Scientist: The target is a bacterial cyclic nucleotide-binding domain-containing protein, possibly just one domain of it. What is the site like?

Colleague: It is a helical stretch rich in leucines and tyrosines, bordered by strands and loops carrying arginines. All the structures and binding effects here are computed, not measured.

Scientist: Here is the target sequence: MDIQRSELLRGVSSDFVKQIRAITVKESYDTGDILFRKGDPAEYLYVLLMGRIKLSLGERKQVVHIVSRSREAFGWSSLVGRKSYAGWAECETPATLQKIDSHKLLKILEKDPVSASAFYRQLAAMLGSRLLQSYSRYEKVFTGKTLI

And the starting 73-residue minibinder: MEEELMKYEDLDDETFEKMFKLFGKEFGISPDESDKMISAMNEEEKEYMSNLMLDLYNIAIKLGGSSSFFKFR

In silico complex, binder last:
């Protein structure tokens, strides 16, 4: 499995895929490994290949999302104008990830506006899906289970 | 003509509610349902939703400045 089968690369040129593959590194992690902490420089985009990653926010480090779908991306802060990660990412299980240097990715995006447009549309679709999932979680609140 | 990226520090409660309801409408969620959802959120959950909504808004800016390039169904 590799980055070229990622939803993020749907609609981009073959040359763009080649450049992304050249800056993508596959790494394995153990349960409890910290990928990034709130305030860390946002240097990488991550794509899950296998495992489960906890995303946490706030002073209580409340888990707000579990990254568990193959090829689900996370850690996109620098691509959306943030200097640092907004929260914590920790391996809930052993995990295999793809890491993409976000500074190099941004340079590649600048050089190929057509592929960049396709890439950002796919990133937006992924964020939209995650946003919808979050609304769906709270829709169930009307049964009274969360307000207690 | 130029659209600025929205800063995360600029998302006050009023702006959060407006954005939450606008995205909710696109998902078929009524303003009343949105109010109930917001009242059920703690601070971390509101922060998460804020981050997602702002990230989507800022991607729309990169796609050409207006939300007309941003589509979700």

How do they meet?

Colleague: The binder's first helix covers target L131 and Y135, its second reaches Y138 and F142, and its third runs from target Q62 past L127 to Y120. Each variant alters the binder and is compared with the parent sequence, the best design up to that point.

Scientist: In your view, is the Y8I, F20I, M37I variant a gain or a loss for binding?

Colleague: A predicted gain, so it becomes the parent sequence. Binder position 8 has no steady contact either way, and I20 keeps the backbone hydrogen bond to target Y135. In the second helix, I37 still touches target Y138 and F142 but leaves E139. These small shifts don't explain the gain.

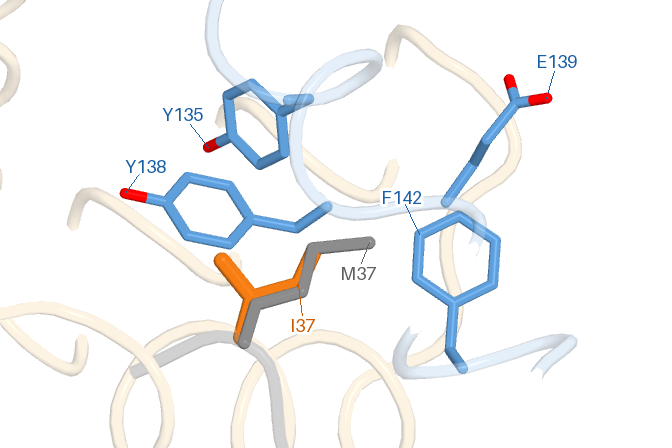
M37I beside target Y135, Y138, E139 and F142, with the old side chain gray, the new orange and target residues blue. Here and below, any dashes link polar atoms that lie close in one sampled model; the text goes by what most predictions agree on, which may be fewer bonds.

Scientist: Is G24T, Y48L, F69H an upgrade over the parent sequence?

Colleague: No, it's a large predicted downgrade. In the third helix, L48 keeps target L57 and V64 but loses the tyrosine's reach to H65 and R130. H69 only grazes target R121. Binder positions 20 and 24 both lose their backbone hydrogen bonds to target Y135, perhaps because threonine crowds a spot where glycine fits.

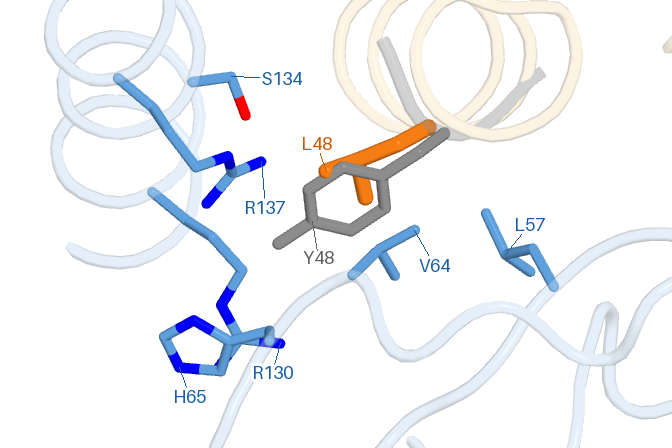
Y48L with target L57, V64, H65 and R130.

Scientist: Would I20G, L54H, L63Q bind more weakly or more strongly?

Colleague: More weakly, by prediction. G20 keeps its backbone bond to target Y135 but has no side chain to rest there, and H54 makes no steady contact. Q63 hydrogen-bonds to the target's S117 backbone and stays against Y120, but leaves R121. The new bond may not repay the lost nonpolar packing.

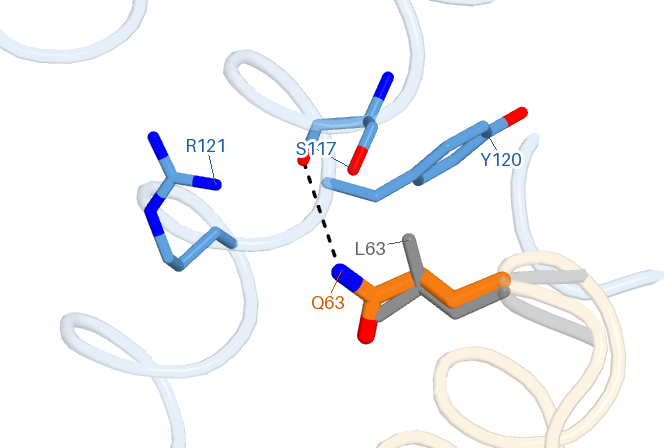
L63Q with target S117, Y120 and R121.

Scientist: Does E33V, A40L, E44T, I59Y strengthen binding?

Colleague: No, predicted binding gets much weaker. V33 stays on target F142, L40 adds V141 and F142, and Y59 adds L127 and a bond to the W76 backbone. However, T44 loses the salt bridge to target R60, and binder G24 loses its bond to Y135. The larger side chains may displace the binder despite touching more.

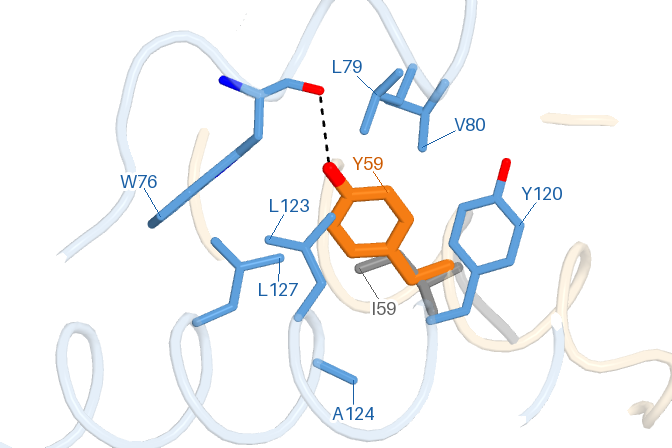
I59Y with target W76, V80, Y120, L123, A124 and L127.

Scientist: How would you categorise F23N, A40N, I59K for affinity?

Colleague: Strongly affinity-reducing in the prediction, which finds no reliable bound arrangement. In the parent sequence, F23 covers target L131 and Y135, A40 meets Y138, and I59 sits among V80, Y120, L123 and A124. Polar or charged groups would probably be costly to bury in those places.

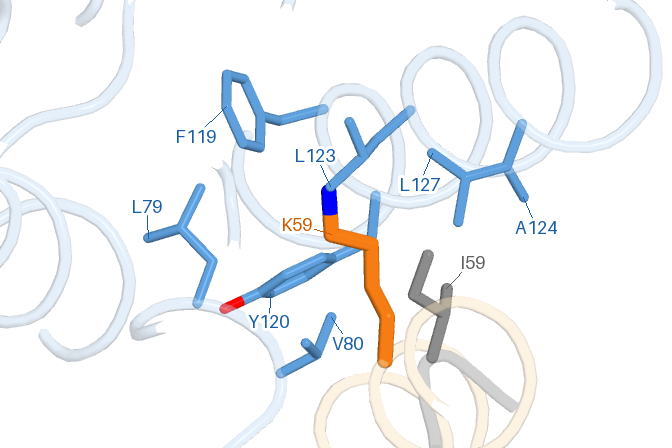
I59K laid onto the parent sequence's pose, near target V80, Y120, L123 and A124.

Scientist: Is N58Y, K62Y, F70V a gain or a loss?

Colleague: Seemingly neither; the prediction is a wash, and the parent sequence stays. Y58 lies against target V80 and G81, and Y62 replaces lysine against Y120. V70 gives up a faint touch on target A124, and binder N51 loses a hydrogen bond to R82. Small gains and losses may cancel.

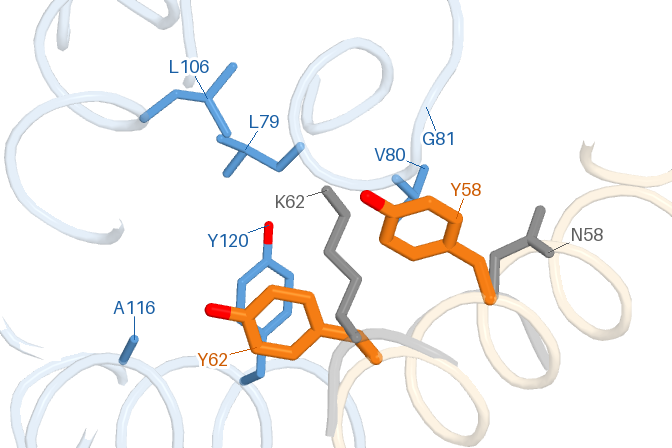
K62Y and N58Y with target V80, G81 and Y120.

Scientist: Would M19V, F27W, E33M, Y48S be an upgrade?

Colleague: No, a steep downgrade is predicted. V19 loses a faint contact with target Y135, while M33 stays on F142. W27 keeps target L132 and Y135 but leaves L131, and little S48 retains only V64. Hydrogen bonds to target Y135 and R82 also go. Poorer coverage at binder positions 27 and 48 plausibly contributes.

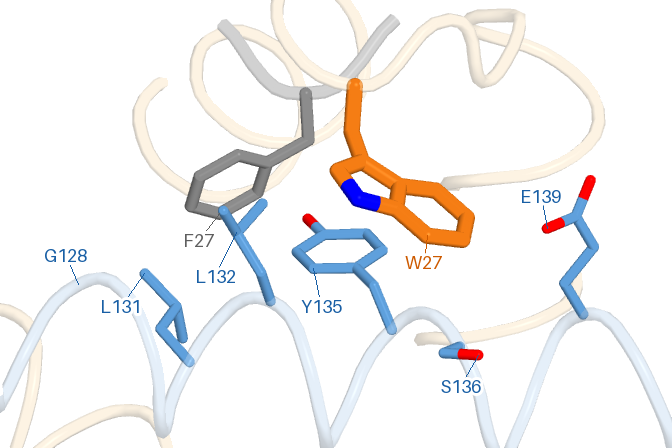
F27W with target L131, L132 and Y135.

Scientist: Should I37L, M53L, K62R bind more weakly or more strongly?

Colleague: More weakly, the modelling suggests. L37 adds target Y135, L53 keeps L131, and R62 gains a bond to the L79 backbone. Yet in the binder's first helix, F27 leaves target L131 and Y135, and G24 loses its hydrogen bond. Even conservative substitutions may disturb a neighbouring helix.

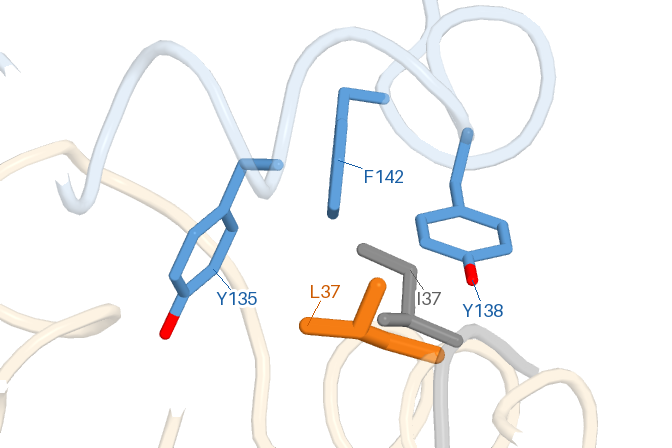
I37L with target Y135, Y138 and F142.

Scientist: Does F23A, K62E, F69L make binding stronger?

Colleague: No, it is predicted to get weaker. A23 still touches target Y135 but no longer reaches L131, and E62 loses the lysine's contact with Y120. Binder position 69 has no steady contact before or after. Less cover on the target's nonpolar surface is a likely cause.

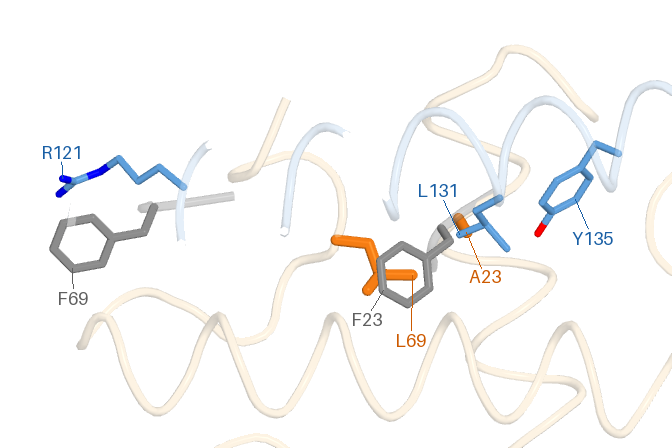
F23A and F69L with target R121, L131 and Y135.

Scientist: Is A40R, E44Y, M53F, K62R affinity-enhancing, reducing or neutral?

Colleague: Sharply affinity-reducing, as computed. R40 adds target V141, and Y44 trades the R60 salt bridge for contact with L57 and G58. F53 keeps target L131, and R62 bonds to the L79 backbone. Binder G24 and F27 lose the same contacts as with I37L, M53L, K62R, casting suspicion on positions 53 and 62 without separating them.

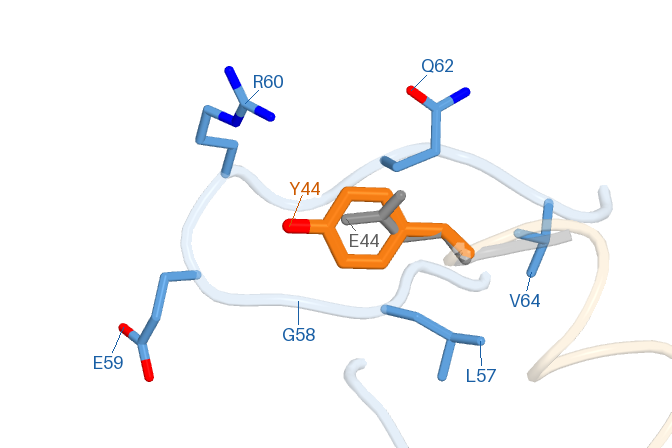
E44Y with target L57, G58, R60 and Q62.

Scientist: Do you see F23M, F27Y, I37M as a gain or a loss?

Colleague: Neither; predicted binding is about level, so the parent sequence stands. M23 preserves contact with target L131 and Y135. Y27 leaves L131 but keeps L132 and Y135, and M37 touches target Y135 as well as Y138 and F142. This patch seems to tolerate some exchange among sizeable, mostly nonpolar side chains.

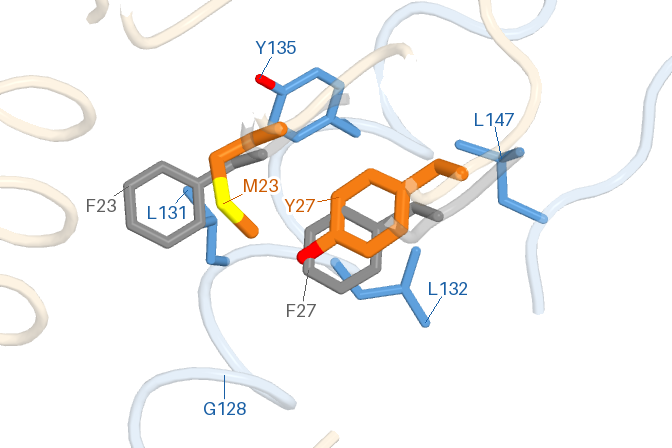
F27Y and F23M with target L131, L132 and Y135.

Scientist: Is M49E, N51D, L54I, D55T an upgrade?

Colleague: No, it's a predicted downgrade. E49 hydrogen-bonds to target S134 but abandons methionine's packing against L131 and Y135. D51 forms a salt bridge with target R82, while T55 loses one and keeps the bond to W76. I54 makes no steady contact. Since the bridge merely moves, charge at binder position 49 may be the greater cost.

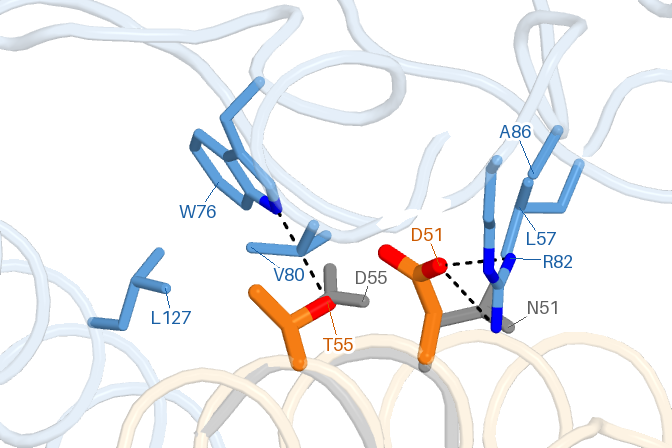
D55T and N51D with target W76, V80, R82 and L127.

Scientist: Would I37V, E44D, D55N, F70L bind more weakly or more tightly?

Colleague: More weakly, going by the prediction. V37 keeps target Y138 and F142, while L70 loses a marginal contact with A124. The shorter D44 misses target R60, and neutral N55 loses both the R82 salt bridge and the W76 hydrogen bond. Reach and charge both appear to matter.

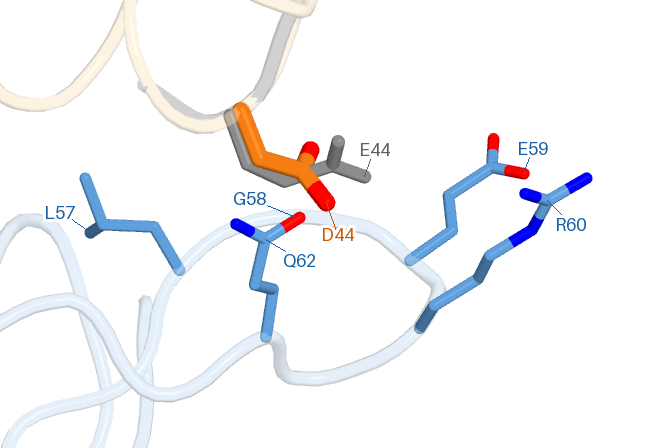
E44D with target R60 and Q62.

Scientist: Does E33A, E44D, N51Q, L56N strengthen binding?

Colleague: No, predicted binding falls sharply, with no dependable placement on the target. The substitutions remove side chains that meet target F142, R60 and R82, and replace the leucine against A124 and L127. A polar group in that hydrophobic centre is a plausible culprit, though it isn't tried alone.

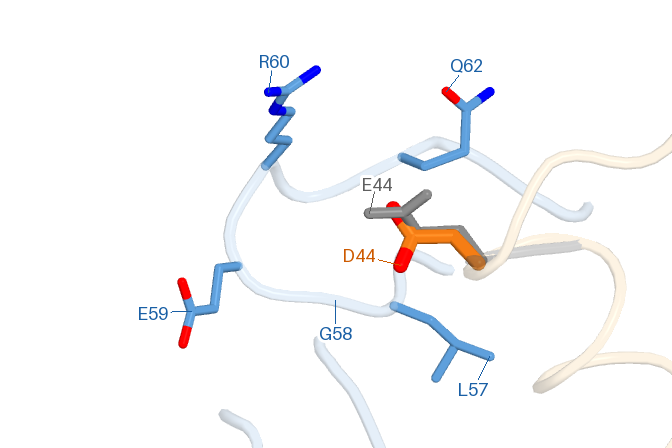
E44D near target L57, R60 and Q62.

Scientist: Which affinity category fits I37V, L52D, I59Y?

Colleague: Heavily affinity-reducing, by prediction, and the bound arrangement is uncertain. V37 trims a side chain facing target Y138 and F142. D52 puts charge where leucine meets target L131 and R130, and Y59 brings bulk to the hollow by Y120. Burial of charge and crowding could both contribute.

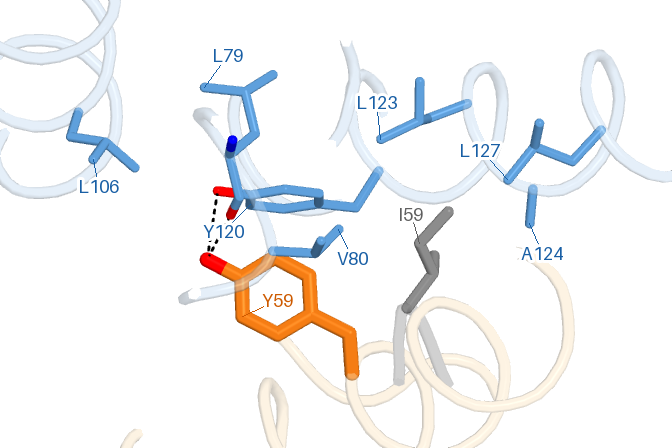
I59Y with target V80, Y120, L123 and A124.

Scientist: Is D10E, Y48E, L54V, I59V a gain or a loss?

Colleague: A predicted gain, and it becomes the parent sequence. E48 keeps target L57 and V64, forms salt bridges with R130 and R137, and hydrogen-bonds to S134. Glutamate offers these arginines a charge that tyrosine, leucine and serine lack. V59 leaves target V80 but keeps Y120, L123 and A124; V54 still only brushes R82, and E10 has no steady contact. E48 is the likeliest contributor, but no variant isolates it.

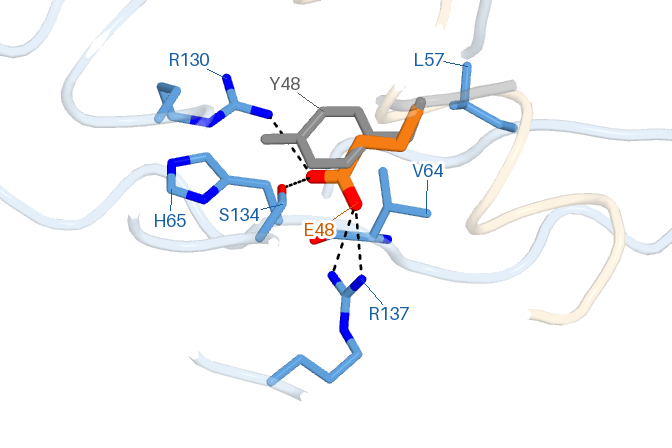
Y48E with target L57, V64, R130, S134 and R137.

Scientist: Is E2R, N42Y, E47D, L52V an upgrade over that parent sequence?

Colleague: No, it's a major predicted downgrade. R2 makes no steady contact and D47 stays on target L57, but Y42 loses the hydrogen bond to Q62. V52 shifts from target R130 toward L127 while keeping L131, and binder E48 loses its bond to S134. The polar network seems sensitive to nearby changes.

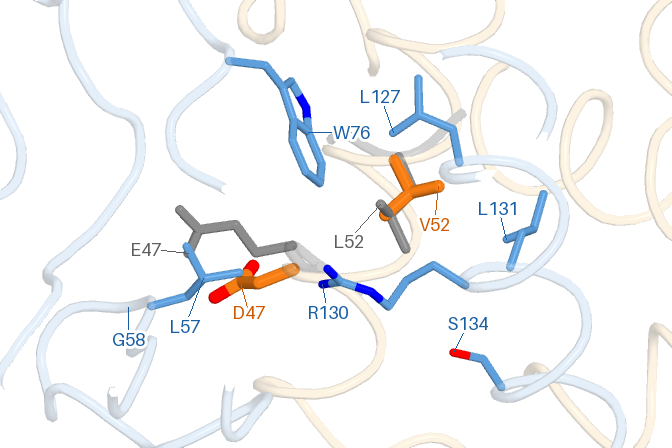
L52V and E47D with target L57, L127, R130 and L131.

Scientist: Would E44Q, E45T, E48L, F69M bind more weakly or more strongly?

Colleague: Far more weakly, says the prediction, which can't settle on a complex. The variant removes the glutamates facing target R60, Y138, R130 and R137, plus the ring against A124. Stripping negative charge opposite those arginines is the probable cause.

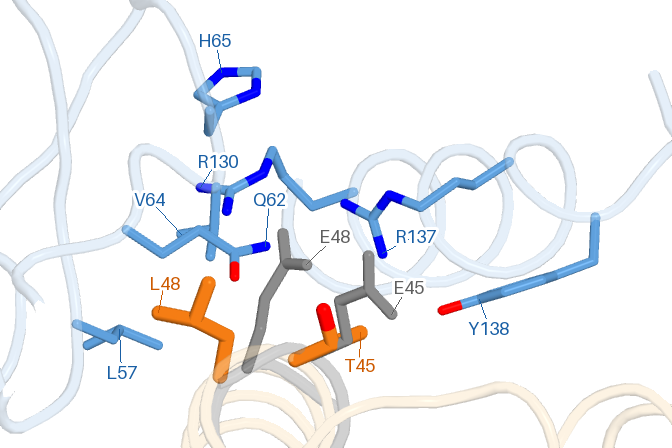
E48L and E45T laid onto the parent sequence's pose, near target R130, R137 and Y138.

Scientist: Which design is best overall?

Colleague: The one carrying Y8I, D10E, F20I, M37I, Y48E, L54V and I59V. It has a confidently modelled interface and is predicted to bind better than the start: MEEELMKIEELDDETFEKMIKLFGKEFGISPDESDKIISAMNEEEKEEMSNLMVDLYNVAIKLGGSSSFFKFR

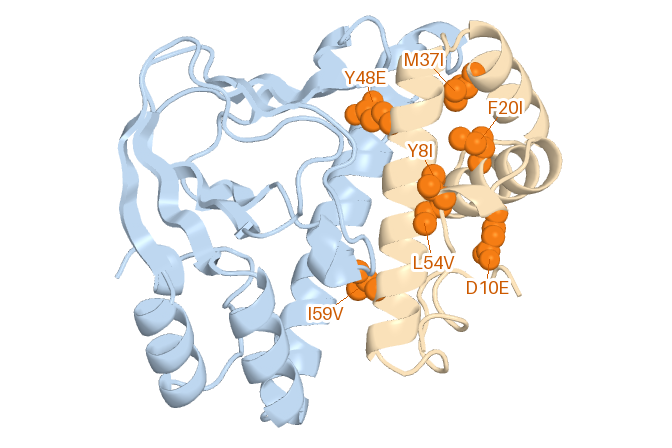
The final complex, with the target pale blue, the binder pale orange and side chains that differ from the start as orange spheres.

Scientist: So what does this target want from a binder?

Colleague: The predictions favor a hydrophobic centre with well-placed polar partners around it, though the grouped substitutions make each assignment an inference. Binder positions 23, 27, 37, 49, 52 and 53 suit sizeable nonpolar side chains over the target surface from L131 to F142, with glycine at 24 beside Y135. Toward target L127 and Y120, they favor leucines at 56 and 63 and a compact branched residue at 59.

For polar contacts, they favor binder E48 between target R130 and R137, E44 near R60, E45 at Y138, N42 at Q62, and N51 and D55 at R82. They disfavor polar or charged groups in the centre, tyrosine at 59, shortening or neutralising those acids, and added contacts that cost the first helix its hold on target Y135.